A lone tryptophan is the only aromatic residue in this site on a peroxiredoxin from Rhodobacterales. The rest of the site, built from helices and loops, mixes alanines, leucines and methionines with polar and charged side chains.

Target sequence: MNSIIKTGLIAAAIAMPAHAEPNPKLLTIVTSADPQIQLMAMVLTANAVAKGAEARVLLCGPAGDMALEDGPESVWAPQPPMKASSQGMLLNLMARSAVKVQVCAIYLPGKGSDASVLLQGVTAAAPDAMAAEIVDSRTTVLTF

Starting minibinder, 64 residues: SAKLDPKELRELFEEAKKKAEELKSDDPDKAFLEIMTAELKKRGLDNPKSLTKADVIYMYQILQ

Predicted starting complex, target first:
């Protein structure tokens, strides 16, 4: 009768089907110019997505360069130990998941550029929409 | 700029996955990675400014 006790324990879980609970949300905010920090932000975000998280990436200040089609060497140069890059991992994450990638609203004005300089699929975030994500009780916010 | 956009990259992944499945190899994951890296190389995309083999392998390991 141990299966019935497990089923009794699962009665609360069975009353809540596998898709009844919303997935955890992750907002990864990257501000660092450091290519190793940028890369680790992408690795942790990808691992969170692998665990079922609904992830967003917000790139601010020098980290916005990760979203440039023609960015500085730091965003595409291979990093040890795997010889991956922050931008290469960002592109793969976008290609292989539903992650949304945005730059901070003031990034493009700060560069004196328009959205045409960004990787396809990357947009500027409205501050009020991003604040709503930050205060959502389901959201874990990581800052790098 | 010659970067492959994420939609085109997704389509390339799906095509490589289909080709790997059609081979019916004993190790379909290895077949996928070999096909994918060959496609990137053919397109001139296996270089640091585009998308390297290491980027594909590392993301594949994480997001299997």
């Amino acid at each position: 009768m141990n299966s019935i006790i497990k089923t009794g324990l699962i009665a609360a879980a069975i009353a809540m089907p596998a898709h009844a609970e919303p997935n955890p949300k992750l907002l990864t905010i990257v501000t660092s110019a450091d290519p190793q920090i940028q890369l680790m932000a992408m690795v942790l975000t990808a691992n969170a997505v692998a665990k079922g998280a609904e992830a967003r990436v917000l790139l601010c200040g020098p980290a916005g360069d990760m979203a440039l089609e023609d960015g500085p060497e730091s965003v595409w140069a291979p990093q040890p130990p795997m010889k991956a890059s922050s931008q290469g991992m960002l592109l793969n994450l976008m290609a292989r998941s539903a992650v949304k990638v945005q730059v901070c609203a003031i990034y493009l004005p700060g560069k004196g550029s328009d959205a045409s300089v960004l990787l396809q699929g990357v947009t500027a975030a409205a501050p009020d929409a991003m604040a709503a994500e930050i205060v959502d009780s389901r959201t874990t916010v990581l800052t790098f | 700029s010659a970067k492959l956009d994420p939609k085109e990259l997704r389509e390339l992944f799906e095509e490589a996955k289909k080709k790997a499945e059609e081979l019916k190899s004993d190790d379909p994951d290895k077949a996928f990675l070999e096909i994918m890296t060959a496609e990137l190389k053919k397109r001139g995309l296996d270089n640091p400014k585009s998308l390297t083999k290491a980027d594909v392998i590392y993301m594949y390991q994480i997001l299997q």

Every structure and binding change here is computed, and none is measured in the lab.

At the outset, the binder's third helix lays Tyr58, Met59, Ile62 and Leu63 across a largely nonpolar patch around target Ala46 and Met89. Its first helix meets target Met94 and Ala95, and a loop touches the target's tryptophan, Trp76. Each step mutates the working design, meaning the best binder so far.

## Step 1: Two helices

For the p.Leu9Lys, p.Arg10Met, p.Leu51Ser and p.Ala54Asp variant, the predicted strength of binding shrinks. In the working design, Leu9 and Arg10 lie against target Ala95, while Leu51 and Ala54 meet target Gly88 and Lys83, respectively. The variant has no reliable pose. Making nonpolar contacts polar may be costly, but no single mutation can be blamed.

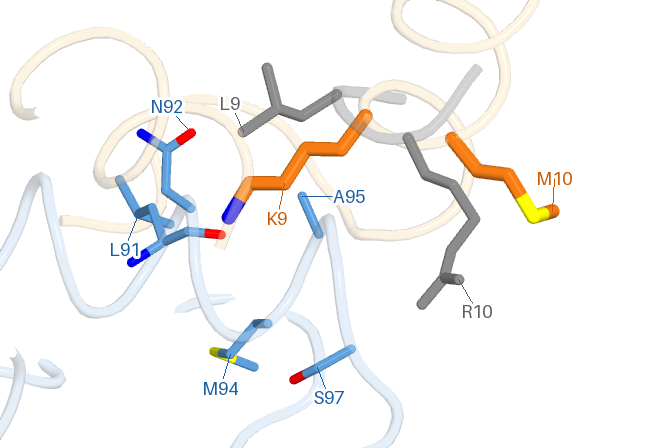
Binder p.Arg10Met and p.Leu9Lys on the earlier pose near target Met94 and Ala95, with old side chains gray, new ones orange and target residues blue. Here and below, any dashes link polar atoms that lie close in one sampled model; some don't hold up in repeat predictions, and the text doesn't count them.

## Step 2: Asparagine at 55

Looking at p.Asp55Asn, the computed binding verdict is unfavorable. Binder Asp55 rests against target Ala84 and Gly88 and hydrogen-bonds to the backbone of target Ser85. The variant's placement is uncertain, but asparagine keeps the size and removes the charge, which suggests that the carboxylate matters.

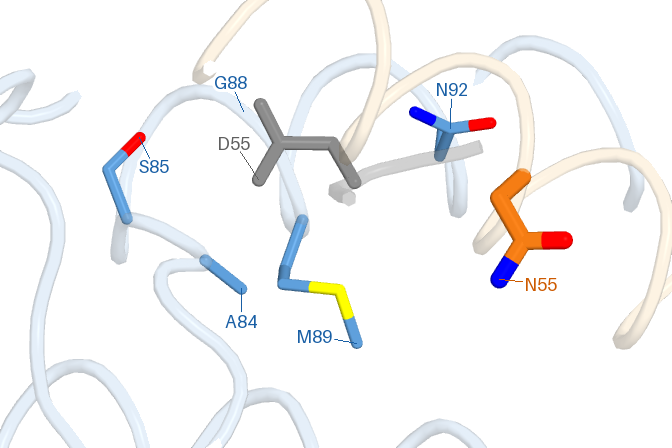
Binder p.Asp55Asn on the earlier pose, with target Ala84, Ser85 and Gly88.

## Step 3: Isoleucine at 54

With p.Ala54Ile in place, modelled binding is weaker than for the working design. The alanine's methyl group touches target Lys83. A bulkier, branched side chain may crowd that loop, though there is no dependable structure to confirm it.

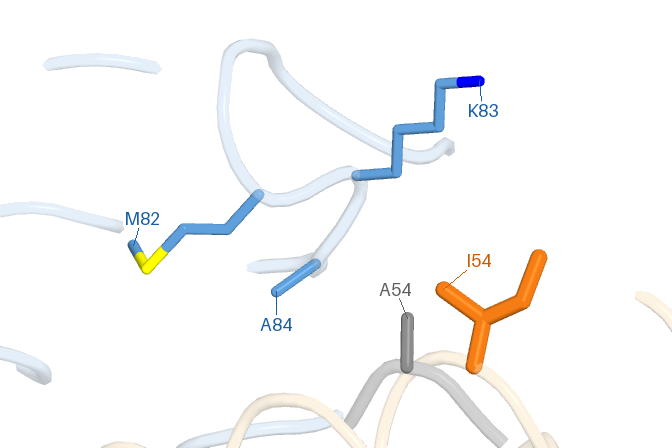
Binder p.Ala54Ile with target Met82, Lys83 and Ala84.

## Step 4: Arginine at 3

When you put p.Lys3Arg into the binder, predicted affinity falls. The lysine sits among target Glu69, Gln87 and Leu119, hydrogen-bonding to Gln87. Arginine's contacts are unresolved. It keeps the positive charge, so its broader tip may be the difficulty.

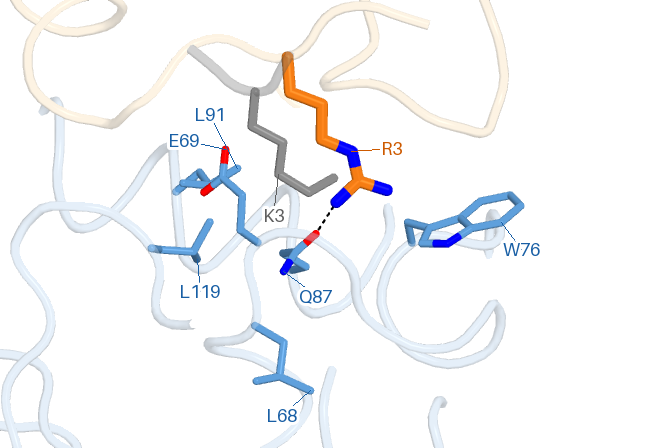
Binder p.Lys3Arg with target Glu69, Gln87 and Leu119.

## Step 5: Leucine at 10

Compared with the working design, p.Arg10Leu produces looser predicted binding. The arginine hydrogen-bonds to the backbone of target Met94 and Ser97, at the end of a helix. A leucine side chain cannot make such bonds, which may be why no clear binding mode emerges.

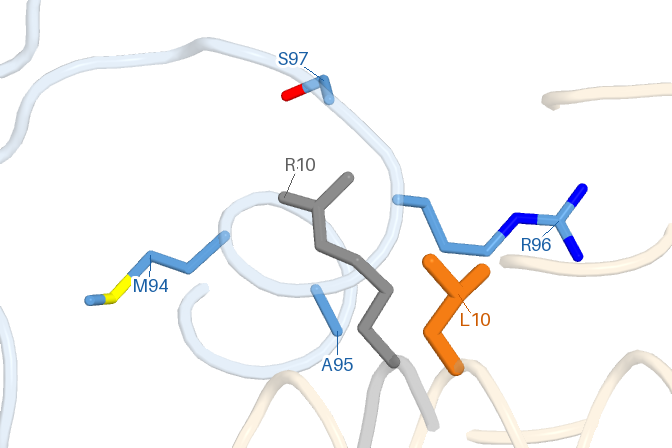
Binder p.Arg10Leu with target Met94, Ala95 and Ser97.

## Step 6: Glutamine at 55

Carrying p.Asp55Gln, the binder is impaired in modelled binding. It cannot be placed with confidence. Glutamine is neutral like asparagine, and longer, so this again points to a preference for a short acid beside target Ser85.

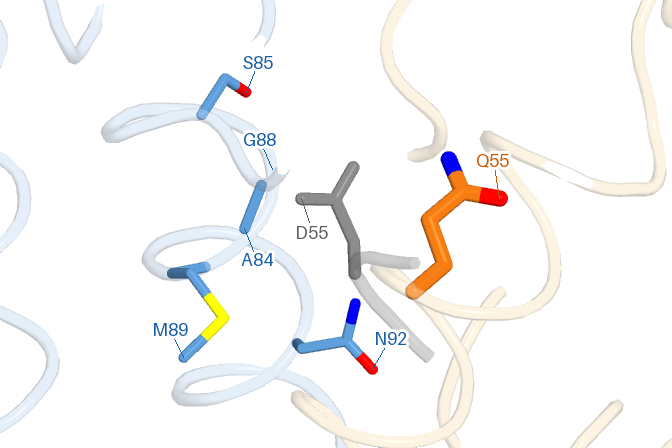
Binder p.Asp55Gln on the earlier pose, with target Ser85 and Gly88.

## Step 7: Amino terminus and third helix

For the p.Ser1Tyr, p.Asp5Thr, p.Asp55His and p.Ile62Trp variant, the expected strength of binding shrinks. Beforehand, binder Ser1 bonds to the backbone of target Glu69, binder Asp5 touches target Gln120, and binder Ile62 meets target Ala46 and Asn47. The new arrangement is uncertain. Losing binder Asp55 could suffice, but the effects cannot be separated.

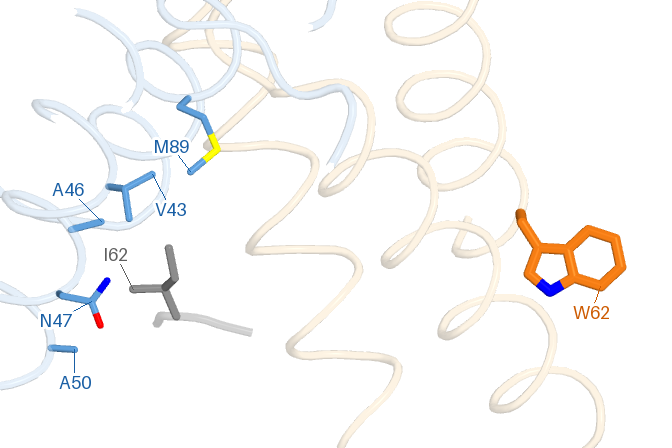
Binder p.Ile62Trp on the earlier pose, with target Ala46 and Asn47.

## Step 8: Asparagine at 59

Looking at p.Met59Asn, the predicted binding verdict is unfavorable. The methionine reaches among target Ala46, Met89, Asn92 and Leu93. No trustworthy pose remains, and a short, polar amide probably fills this mostly hydrophobic hollow poorly.

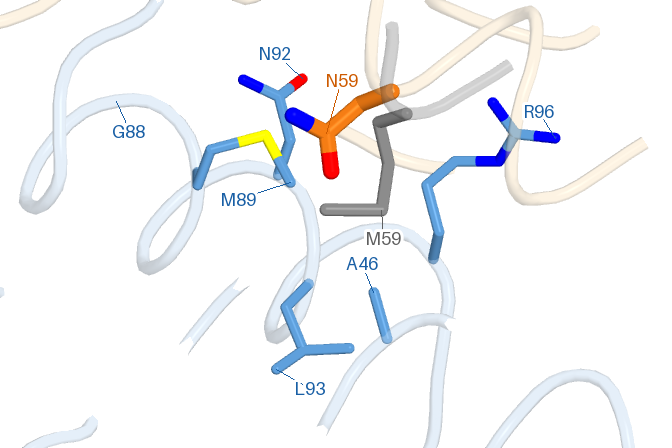
Binder p.Met59Asn with target Ala46, Met89 and Leu93.

## Step 9: Positions 13, 55, 58 and 59

With p.Phe13Lys, p.Asp55Asn, p.Tyr58Asn and p.Met59Phe in place, computed binding is weaker. The variant, whose pose is unsettled, lacks the phenyl ring that lies on target Ala95 and Arg96 and the tyrosine that covers target Val43, Met82 and Met89. It also repeats the unfavorable mutation of step 2, so several causes are plausible.

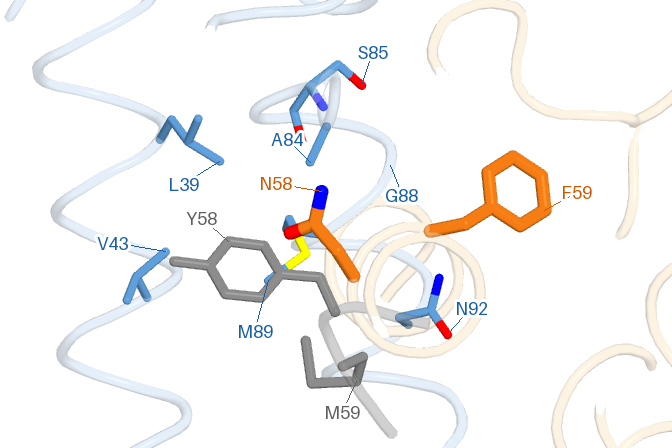
Binder p.Met59Phe and p.Tyr58Asn on the earlier pose, with target Val43 and Met89.

## Step 10: Aspartate at 48

When you put p.Pro48Asp into the binder, predicted affinity rises. The proline touches target Trp76 and Pro78, whereas the aspartate has no lasting partner. Elsewhere, binder Ser50 replaces binder Lys3 in hydrogen-bonding to target Gln87, and binder Leu51 leaves target Gly88. The benefit seems indirect, perhaps because removing a rigid proline lets the loop resettle. This mutation joins the working design.

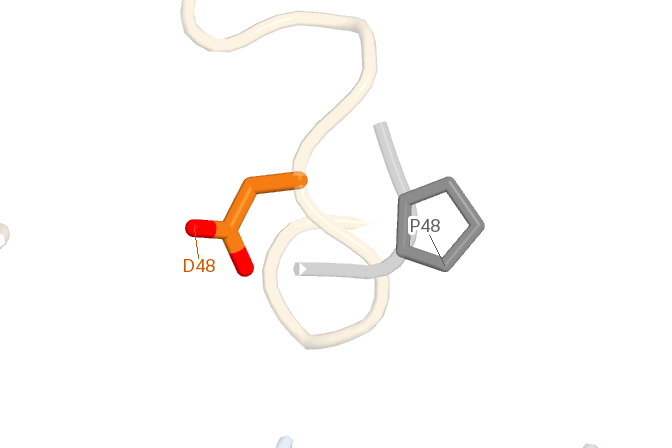
Binder p.Pro48Asp, with the old binder laid onto the new pose and no target residue near enough to draw.

## Step 11: Lysine at 13

Compared with the new working design, p.Phe13Lys produces far looser modelled binding. The ring lies across target Asn92, Ala95 and Arg96. Lysine would replace that broad nonpolar surface with a positive charge near the arginine, a plausible penalty, although the variant's geometry is unclear.

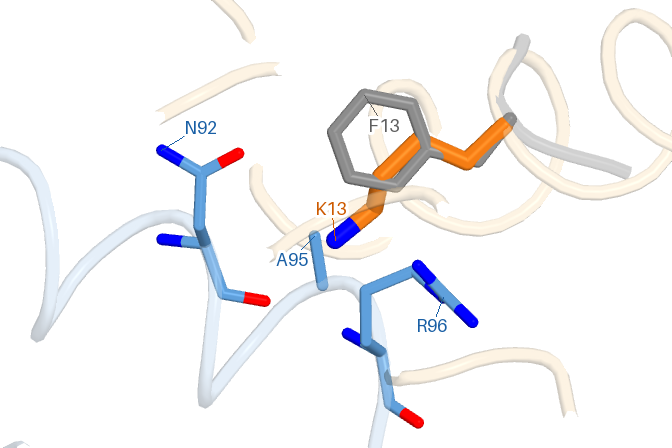
Binder p.Phe13Lys on the earlier pose, with target Asn92, Ala95 and Arg96.

## Step 12: Positions 6, 13, 54 and 59

Carrying p.Pro6Arg, p.Phe13Leu, p.Ala54Ser and p.Met59Phe, the binder is severely impaired in predicted binding. All the replaced residues touch the target, including binder Pro6 at target Met94 and Gln120. Both contacting helices change at once, and without a credible pose the cause stays open.

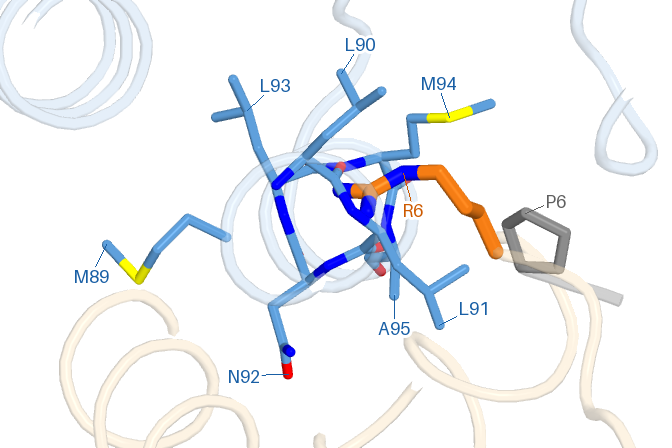
Binder p.Pro6Arg on the earlier pose, with target Leu91 and Met94.

## Step 13: Tyrosine at 9

For the p.Leu9Tyr variant, the computed strength of binding shrinks. Leucine touches target Leu91 and Ala95. Tyrosine keeps the latter and hydrogen-bonds to target Asn92, while binder Asp5 loses target Gln120. The new hydrogen bond apparently does not repay the lost packing.

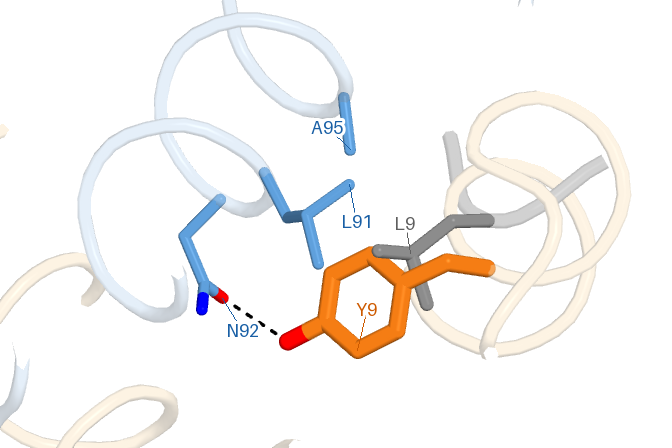
Binder p.Leu9Tyr with target Leu91, Asn92 and Ala95.

## Step 14: Phenylalanine at 52

Looking at p.Thr52Phe, the modelled binding verdict is unfavorable. Threonine only grazes target Lys83, and phenylalanine finds no consistent partner. Binder Ser50 also loses its hydrogen bond to target Gln87, which may account for the decline.

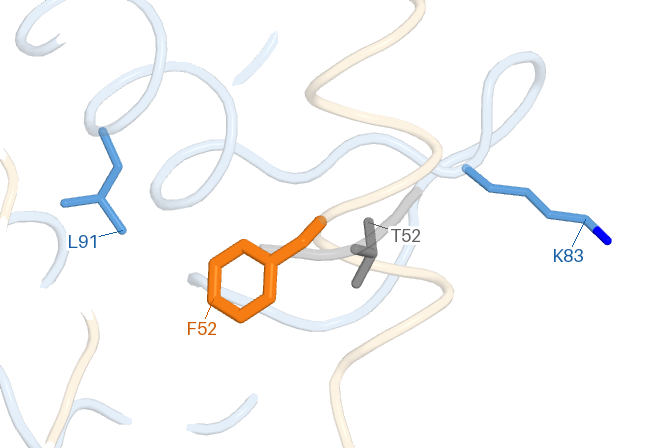
Binder p.Thr52Phe with target Lys83 and Leu91.

## Step 15: Arginine at 6

With p.Pro6Arg alone in place, predicted binding is far weaker than for the working design. The compact proline fits against target Met94 and Gln120. A long, charged side chain may not be accommodated in this arrangement, and no convincing alternative appears.

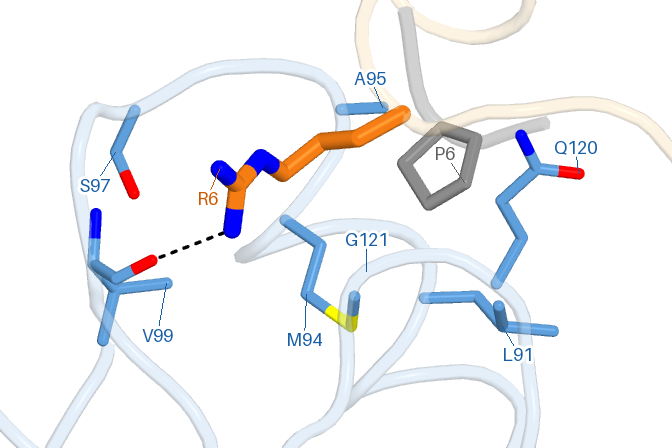
Binder p.Pro6Arg with target Met94 and Gln120.

## Step 16: Positions 3, 6, 51 and 60

When you put p.Lys3Leu, p.Pro6Phe, p.Leu51Ile and p.Tyr60His into the binder, expected affinity falls. Binder Leu3 still touches target Glu69, the phenylalanine adds target Gly121, and the histidine hydrogen-bonds to target Arg96. However, binder position 51 gives up target Leu91, and binder Arg10 and Ser50 lose their bonds to target Ser97 and Gln87, respectively. These losses may outweigh the gains.

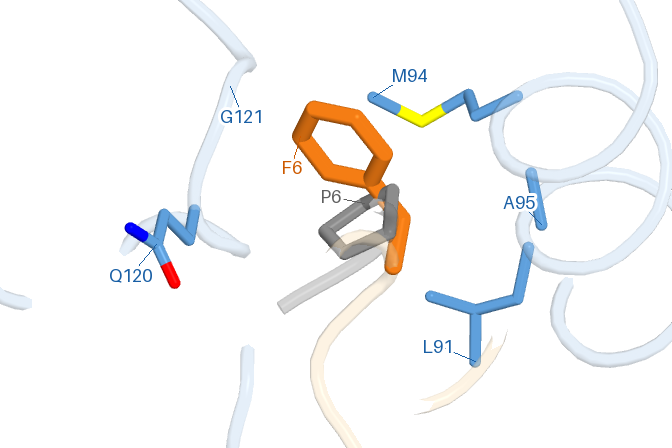
Binder p.Pro6Phe with target Met94, Gln120 and Gly121.

## Step 17: Positions 6, 13, 51 and 52

Together, p.Pro6Arg, p.Phe13Leu, p.Leu51Pro and p.Thr52Phe produce far tighter predicted binding than the working design, and all are carried forward.

The pose shifts. Binder position 6 leaves target Met94 and Gln120, and its arginine lies against target Glu69 and Trp76 while hydrogen-bonding to target Gln87. Binder Pro51, Phe52 and Leu9 also gather on the tryptophan, with the proline reaching target Pro78, Ala84 and Ser85 as well. Binder Leu13 now covers target Leu91. Binder Arg10 trades its bond to target Met94 for one to target Gln120, and binder Asp29 gains a salt bridge with target Arg96.

Tryptophan's broad ring is a good partner for proline, phenylalanine and arginine, so surrounding it plausibly explains the gain. Yet p.Pro6Arg and p.Thr52Phe are each unfavorable alone, and p.Leu51Pro and p.Phe13Leu are never isolated. The credit belongs to the combination: a side chain's value appears to depend on the pose its neighbors allow.

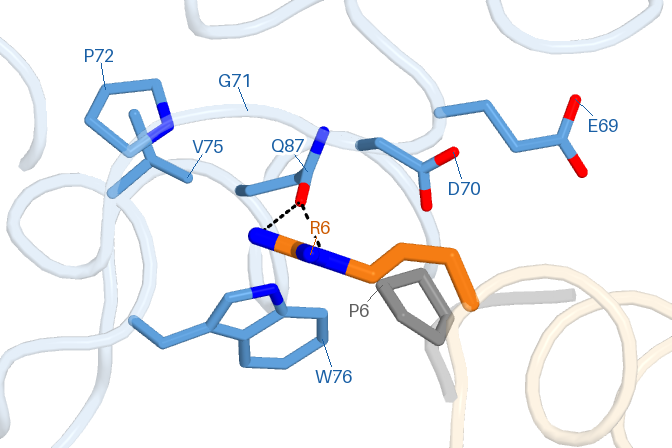
Binder p.Pro6Arg, with the old binder laid onto the new pose, beside target Glu69, Trp76 and Gln87.

## Step 18: Glutamine at 10

Carrying p.Arg10Gln, the binder is improved in modelled binding. In the shifted pose, arginine contacts only target Gln120. Glutamine bonds to that residue's backbone and also nestles against target Leu91 and Leu119. The shorter side chain seems to fit more closely while still donating a hydrogen bond, and it is kept.

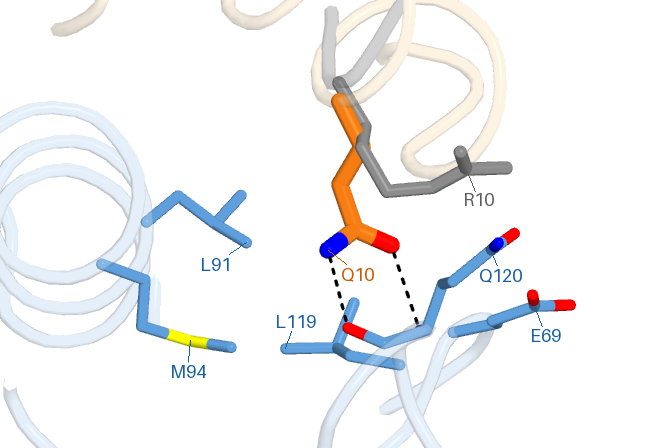
Binder p.Arg10Gln with target Leu91, Leu119 and Gln120.

## What the target wants

The best design carries p.Pro6Arg, p.Arg10Gln, p.Phe13Leu, p.Pro48Asp, p.Leu51Pro and p.Thr52Phe. It is predicted to bind far better than the start, with a confidently modelled interface.

Final sequence: SAKLDRKELQELLEEAKKKAEELKSDDPDKAFLEIMTAELKKRGLDNDKSPFKADVIYMYQILQ

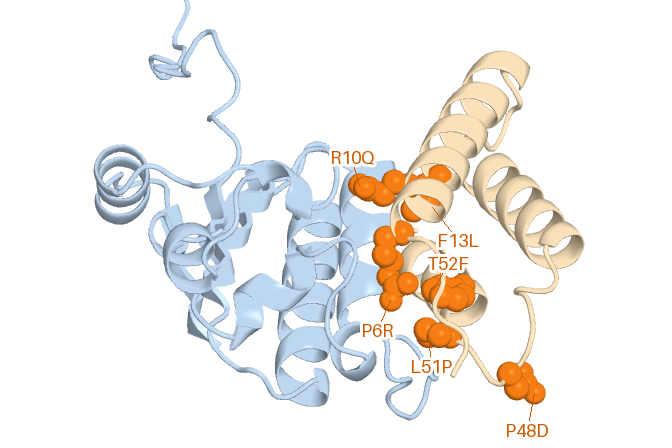
The final complex, with the target pale blue, the binder pale orange and side chains that differ from the start as orange spheres.

The predictions favor a hydrophobic face on the binder's third helix, with Tyr58, Met59, Ile62 and Leu63 covering the patch around target Val43, Ala46 and Met89. Of these, only Met59 is probed alone. Nearby, they favor a small residue at binder position 54 and aspartate at 55, bonded to target Ser85. Aspartate at binder position 48 seems to help indirectly.

They also favor surrounding target Trp76 with binder Arg6, Pro51 and Phe52, introduced together with Leu13. In that pose, the binder's leucines at 9 and 13 cover target Leu91, its glutamine at 10 bonds to the backbone of target Gln120, and its Asp29 pairs with target Arg96.

Judging from the earlier pose, the binder should avoid an amide at 55, branched bulk at 54, a short polar residue at 59, lysine at 13, tyrosine at 9 and leucine at 10. Arginine at 6 and phenylalanine at 52 are favored only within the combination that brings them onto the tryptophan.